A phenylalanine on a helix of the target, the bacterial bifunctional protein PyrR, lies among several side chains of the starting binder. Beside it runs a long target loop that offers backbone groups for hydrogen bonding.

Target sequence: MKPIMTAKQVGKAFDGLYQAVVSHLPEDRRIAVVGVRTRGEVLARRFVDRLAKDAPDLSVDFGILDITFYRDDLSRRRGVPMVRATEIDFDLDDAWVLLIDDVIETGRSVRAALDALHDFGRPKFVRLAVLIDRGGRELPIAADFVGKKQKAPHGERIQLKLKETDGQESAYLVQPGE

Starting design, a 74-residue minibinder: DESVRRRLRALYQDPRMREFMKALLNNSSYVKEDANNFSEEELIDYFVKMYKHLRMEEEKFLRKLEYFFELYLQ

The predicted pose of the binder on its target:
């Protein structure tokens, strides 16, 4: 396991991501922020908490999305999939939706997330924010907002760690089998 | 929800599908207790709750559940 981002660097990437998104928020429609479980949920909570402080009069819906039932790559895993509860108790029709995930590689998790969102309505816009874009796309999917571009070798994985889920703030390059 | 419940009961009748359904719940955030101790109706209630949370079309939900089951059998 090789460190590639310190806590300070993770924080700076999030700050830049936050500022980029905030400068593009619509003024004429509902805003929903939806985090993809697990670390995308953490990033989405941080985003809405900060936005509530910076723009207290702005009404924003917050949701959490589990994509397990929508993934197309589960045949590569043995055993029983891990399913968590999706928590979206609002309608996405005509909304401006910010979808937040931690790391984008192939785009397949984002495809699954977009499929899942469709069951909650027809947003007018969906914008993708990721903390880390590591390259390695297999689908024609790009994030609209990227905290940091961090290329990783084929076969290696970027593991983001956040205080809320991991007790530390960092990113690591993880070898196959680690 | 009577339609999805009836179809889940039908799936439950297969002992191997029943075993899988319990394993899936035990590997989920939906239960804190051991699903192996659930009655049929308790188990089905949790799957209906999962289905409602997803807002997925009934046929799609059941197809995905059967797909996971096929992977489990391998």
């Amino acid at each position: 396991m090789k460190p590639i981002m310190t806590a300070k660097q993770v924080g700076k990437a999030f700050d830049g991501l936050y500022q980029a998104v905030v400068s593009h928020l619509p003024e004429d429609r509902r805003i929903a922020v939806v985090g993809v479980r697990t670390r995308g949920e953490v990033l989405a909570r941080r985003f809405v908490d900060r936005l509530a402080k910076d723009a207290p009069d702005l009404s924003v819906d917050f949701g959490i999305l589990d994509i397990t039932f929508y993934r197309d790559d589960l045949s590569r895993r043995r055993g029983v999939p891990m399913v968590r509860a999706t928590e979206i108790d609002f309608d996405l029709d005509d909304a401006w939706v910010l979808l937040i995930d931690d790391v984008i590689e192939t785009g397949r998790s984002v495809r699954a997330a977009l499929d899942a969102l469709h069951d909650f309505g027809r947003p007018k816009f969906v914008r993708l924010a990721v903390l880390i874009d590591r390259g390695g796309r297999e689908l024609p999917i790009a994030a609209d907002f990227v905290g940091k571009k961090q290329k990783a070798p084929h076969g290696e994985r970027i593991q983001l760690k956040l205080k809320e889920t991991d007790g530390q703030e960092s990113a690591y390059l993880v070898q196959p089998g680690e | 929800d009577e339609s999805v419940r009836r179809r889940l009961r039908a799936l439950y009748q297969d002992p191997r599908m029943r075993e899988f359904m319990k394993a899936l719940l035990n590997n989920s955030s939906y239960v804190k207790e051991d699903a192996n101790n659930f009655s049929e109706e308790e188990l089905i209630d949790y799957f209906v709750k999962m289905y409602k949370h997803l807002r997925m079309e009934e046929e799609k939900f059941l197809r995905k559940l059967e797909y996971f089951f096929e992977l489990y059998l391998q």

The phenylalanine is target F69. Every structure here is a computed model, so read each effect on binding as a prediction rather than a measurement. Substitutions are always in the binder, and each mutant is made from the running best, initially the starting design.

Q: Binder S28 rests on target V83, M56 lies against target F69 and Y70, and L65 grazes that same F69. Following S28Q, M56Q and L65D, how does predicted binding compare with the running best?

A: It is far worse, and the mutant has no reliable bound model. Making two hydrophobic side chains polar near target F69 may be responsible, though no substitution is isolated.

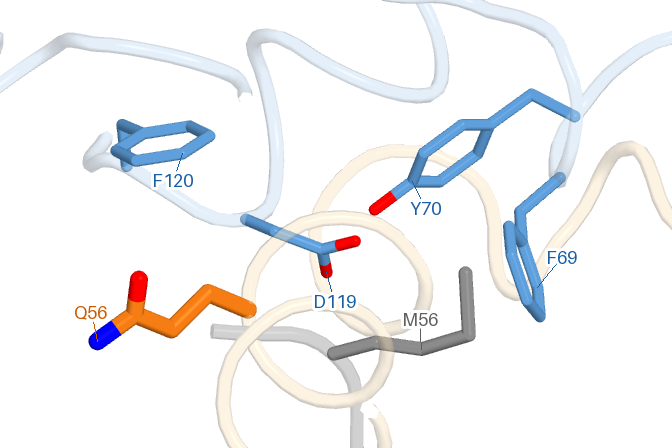
M56Q overlaid on the earlier pose near target F69 and Y70, with the old side chain gray, the new one orange and target residues blue. Dashes in these pictures mark polar contacts in a single prediction; some don't hold up in repeat predictions, and the text doesn't count them.

Q: Binder R55 hydrogen-bonds to the target's I88 backbone and touches its D119 and F120. Binder K60 meets target Y70 and pairs with D115, while binder Q74 bonds through its backbone to target R78. How do R55L, K60E and Q74Y change predicted affinity?

A: They probably lower it greatly. No dependable pose emerges, but leucine cannot make arginine's side-chain hydrogen bond, and glutamate would plausibly repel target D115.

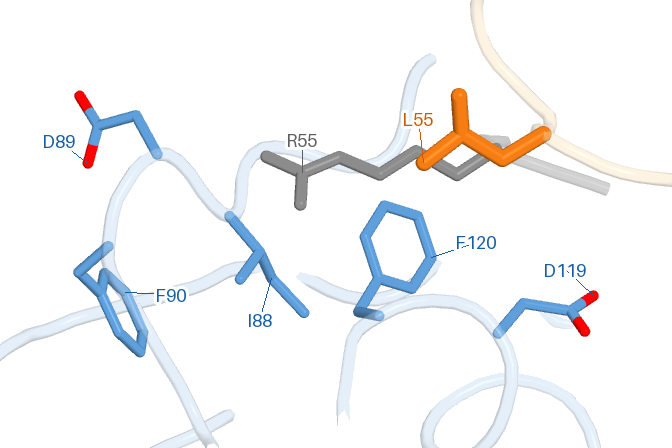
R55L near target I88, D119 and F120.

Q: Binder F20 grazes target V80, S28 touches target V83, and K64 contacts target F69 and bonds to the R71 backbone. In which direction do F20L, S28F and K64R push predicted binding?

A: Sharply downward. The binder cannot be placed with confidence, so contacts offer no explanation. One possibility is that phenylalanine is too bulky for the serine's place.

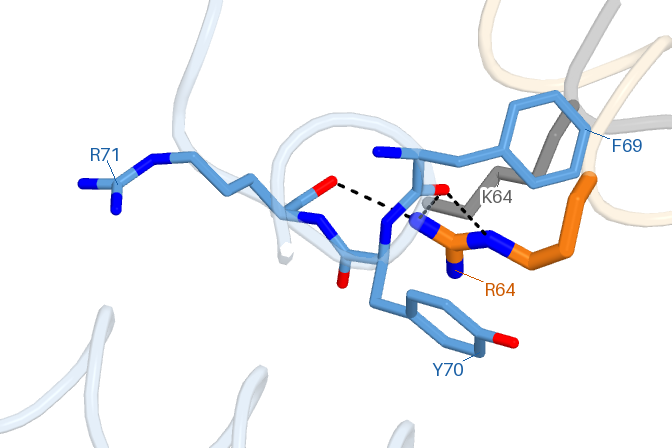
K64R beside target F69, Y70 and R71.

Q: Binder L54, in helix 3, lies against target F69. Following L54K, how does the binder compare with the running best?

A: It is predicted to bind worse. The lysine gains a salt bridge to target D66 and a hydrogen bond to the target's R84 backbone, but leaves F69, and binder R55 loses target D119. In this setting, the polar gains apparently fail to repay the lost packing.

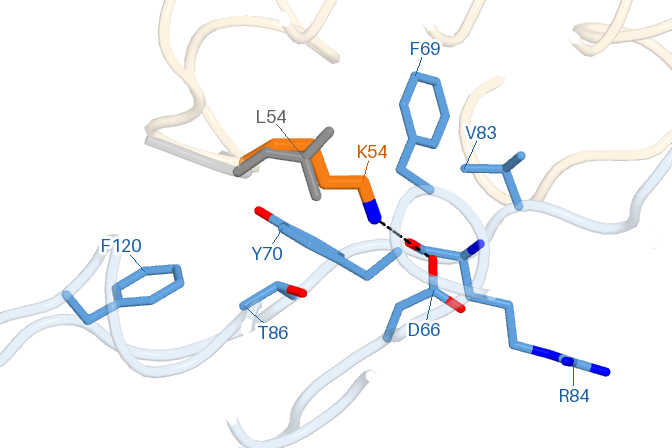
L54K among target D66, F69 and R84.

Q: Binder N27 hydrogen-bonds to the backbone of target V80 and P81. In helix 4, F68 nestles among target T68, F69, L74 and P81, and binder L71 also meets L74. How do N27D, F68L and L71V change predicted affinity?

A: They probably lower it greatly. Binder D27 only skims the target loop, L68 keeps just target F69 and P81, and V71 touches target L74 and S75. Aspartate lacks asparagine's hydrogen-bond donor, which, with the thinner packing, may outweigh contacts gained elsewhere.

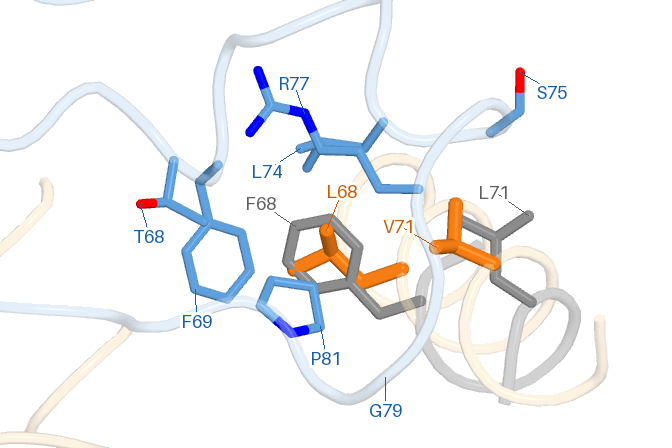
F68L and L71V near target T68, F69, L74, S75 and P81.

Q: Binder F61, K64 and F68 all meet target F69 from helix 4, and K64 also bonds to the target's R71 backbone. In which direction do F61Y, K64I and F68Y push predicted binding?

A: Downward. Binder Y68 gains a hydrogen bond to the target's T68 backbone, but Y61 hardly reaches F69 and I64 loses the R71 bond. Binder M50 and R55 also shed contacts, so the losses likely exceed the gain.

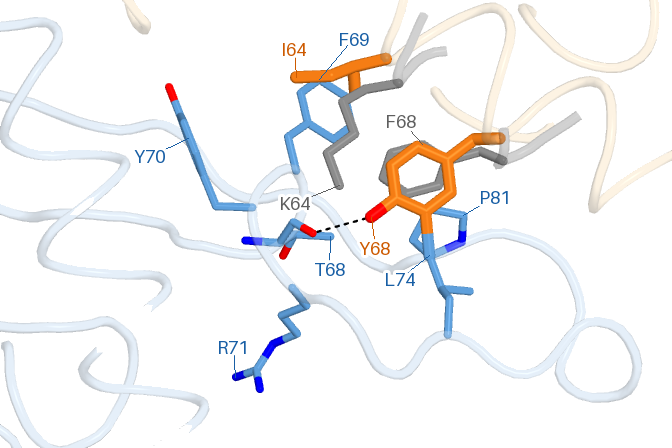
F68Y and K64I around target T68, F69 and R71.

Q: Binder H53, in helix 3, only brushes target A85, T86 and F120. Following H53N, how does the binder compare with the running best?

A: It is predicted to bind far better and becomes the running best. N53 settles against target A85 and T86 and hydrogen-bonds to the T86 backbone. The compact amide seems to fit this loop more closely than the ring does.

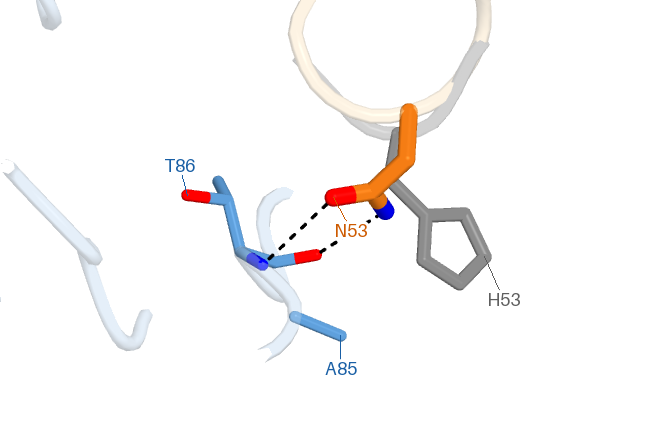
H53N beside target A85 and T86.

Q: Binder F68 contacts target T68, F69, L74 and P81. How does F68L alone change predicted affinity?

A: It probably lowers it. Leucine keeps target F69 and P81 but misses T68 and L74, suggesting that the broader phenyl ring spans this patch better.

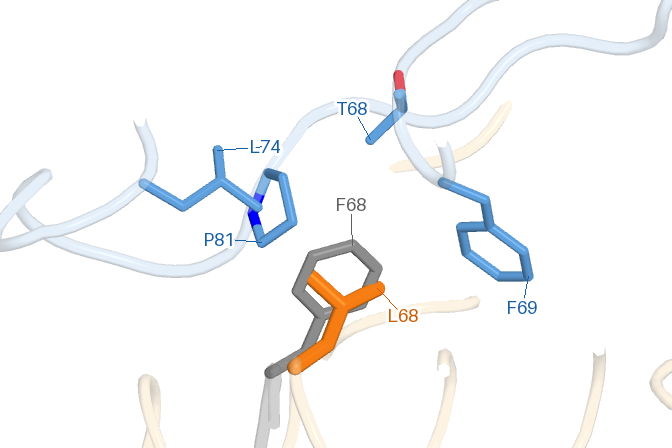
F68L among target T68, F69, L74 and P81.

Q: Binder S28 touches target V83, N53 engages target A85 and T86, and K64 contacts target F69 and R71. In which direction do S28Q, N53V and K64E push predicted binding?

A: Steeply downward, with no trustworthy pose. Neither valine nor glutamate can donate the side-chain hydrogen bonds previously made to the target backbone, a plausible cause, though S28Q may contribute.

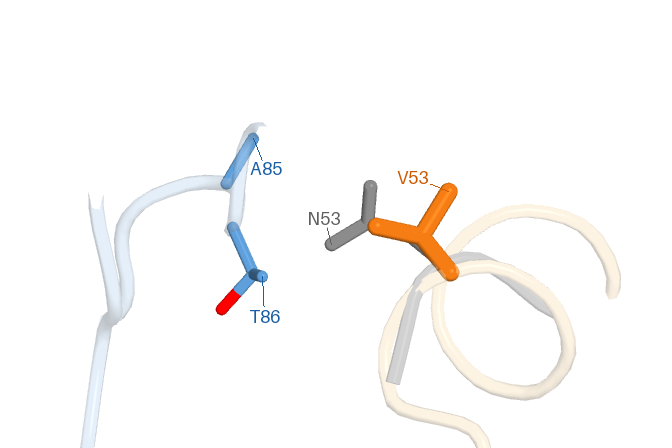
N53V overlaid on the earlier pose beside target A85 and T86.

Q: Binder Y30 rests on target R84 and A85. Binder L54 touches target F69 and bonds through its backbone to Y70, while binder K64 contacts target F69 and R71. Following Y30F, L54K and K64R, how does the binder compare with the running best?

A: It is predicted to bind better, and all three substitutions carry forward. F30 keeps the tyrosine's contacts, K54 adds a salt bridge to target D66 and a bond to the R84 backbone, and R64 bonds to the backbone of both target F69 and R71. Binder N27 loses a backbone bond to target V83. Since L54K alone fares worse, its value may depend on N53 or its new companions, or those companions may simply offset its cost.

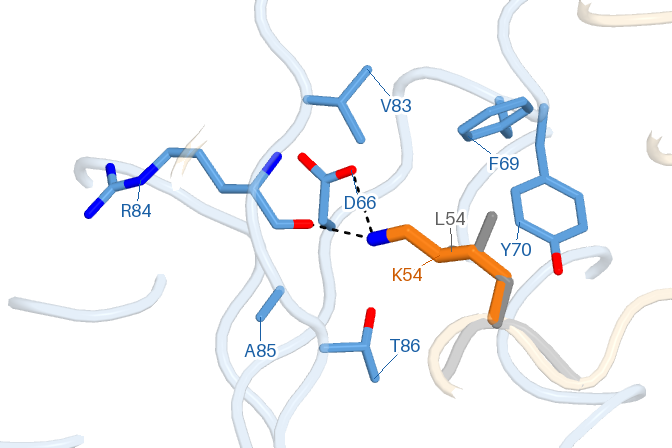
L54K near target D66, F69, Y70 and R84.

Q: Binder N53 touches target A85 and bonds to the T86 backbone, F68 covers the patch around target F69, and L71 meets target L74. How do N53S, F68W and L71E change predicted affinity?

A: They probably lower it greatly. S53 loses the hydrogen bond, W68 retains only target P81, and E71 merely grazes target S75. Serine may be too short, tryptophan too large and glutamate too polar for these places.

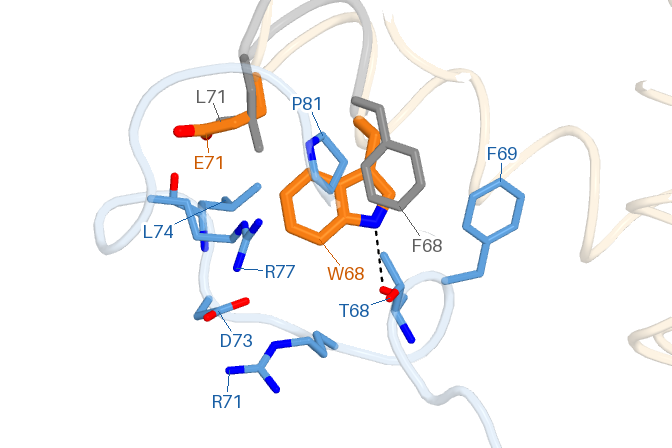
F68W and L71E near target F69, L74 and P81.

Q: Binder S29, in a loop, lies along target V83, R84 and A85. Binder L43 has no lasting target contact, and K60 meets target Y70 and D115. In which direction do S29D, L43V and K60R push predicted binding?

A: Upward, making this mutant the running best. D29 keeps the serine's contacts and adds salt bridges to target R37 and R84. R60 preserves the lysine's partners, V43 stays off the interface, and binder N27 regains its backbone bond to target V83. Charge pairing by D29 is the likeliest reason, although it is not tested alone.

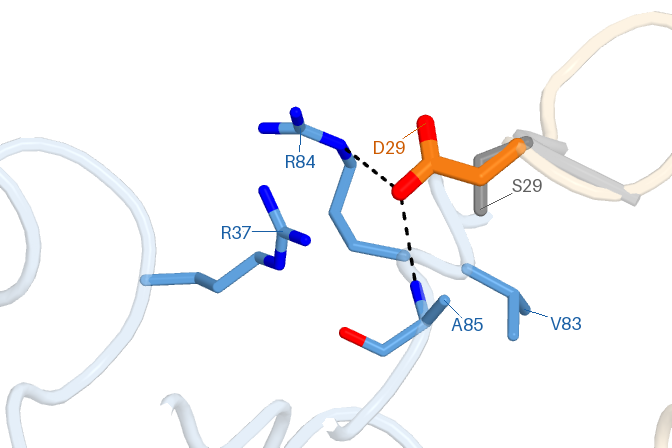
S29D among target R37, V83, R84 and A85.

Q: Binder N27 bonds to the backbone of target V80, P81 and V83, F30 touches target A85, and K54 engages target D66, F69, Y70 and R84. Following N27I, F30W and K54L, how does the binder compare with the running best?

A: It is predicted to bind worse. I27 touches target V80 and M82 without hydrogen bonds, and L54 keeps only target F69. W30 gains a bond to the target's V83 backbone, but binder D29 loses its own. The thinner polar network probably explains the decline.

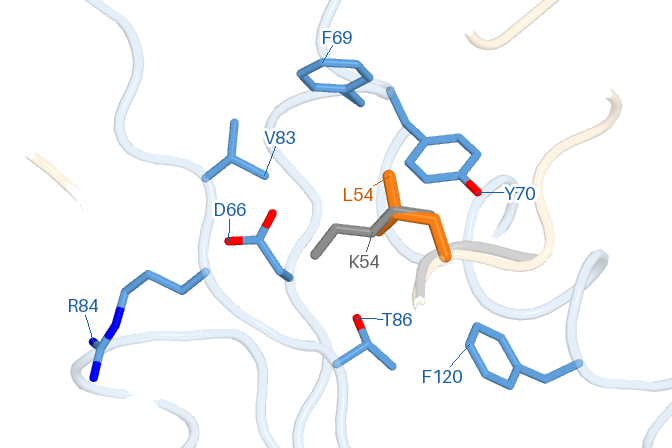
K54L near target D66, F69, Y70 and R84.

Q: Q74, at the binder's C terminus, now only grazes target R78. How does Q74S change predicted affinity?

A: It probably leaves it about unchanged, and the running best keeps Q74. Serine makes no persistent target contact, suggesting that little is at stake here.

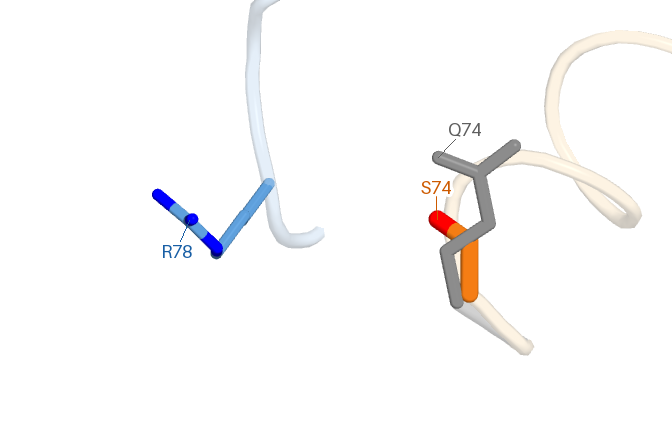
Q74S near target R78.

Q: Binder S28 touches target V83, M56 lies on target F69 and Y70, and R60 meets target Y70 and D115. In which direction do S28M, M56K and R60K push predicted binding?

A: Far downward, with no convincing bound arrangement. Lysine serves at position 60 in earlier designs, so bulk at 28 or a charge against the target's aromatic rings is the more likely cause.

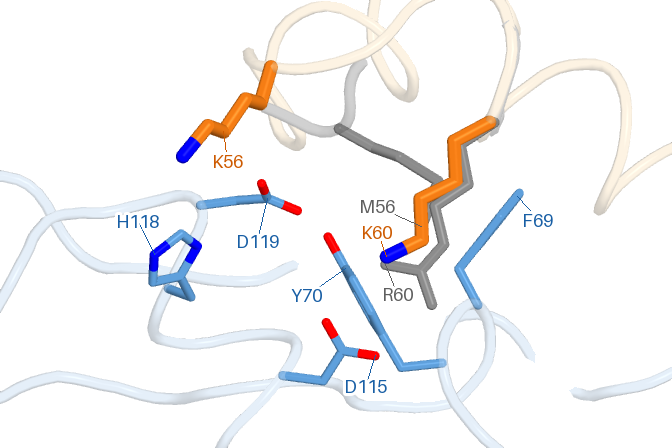
M56K and R60K overlaid on the earlier pose near target F69, Y70 and D115.

The overall best carries S29D, Y30F, L43V, H53N, L54K, K60R and K64R. Its interface is confidently modelled, and it is predicted to bind far better than the start.

Final sequence: DESVRRRLRALYQDPRMREFMKALLNNSDFVKEDANNFSEEEVIDYFVKMYKNKRMEEERFLRRLEYFFELYLQ

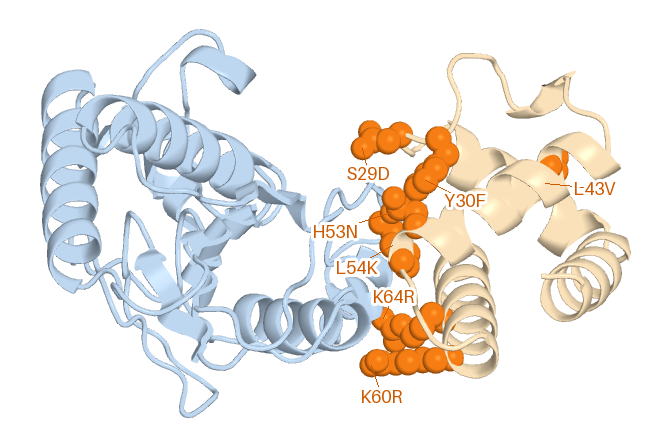
The final complex, with the target pale blue, the binder pale orange and side chains that differ from the start as orange spheres.

The predictions favor hydrophobic cover for target F69 and its surroundings, supplied by binder M50, M56, F61, L65, F68 and L71. At position 68, phenylalanine does better than leucine.

Along the target loop from V80 to I88, they favor hydrogen bonds to the backbone from binder N27, D29, R55 and especially N53, the only gain traced to a single substitution. Around these, the favored design matches charges: binder D29 with target R37 and R84, binder R60 with target D115, and binder K54 with target D66, though that lysine succeeds only alongside other changes. Binder R64 donates bonds to the target backbone at F69 and R71.

On the less certain evidence of combined substitutions, the predictions argue against enlarging binder S28, making M56 polar, removing hydrogen-bond donors at 27, 53, 55 or 64, and placing acids at 60, 64, 65 or 71.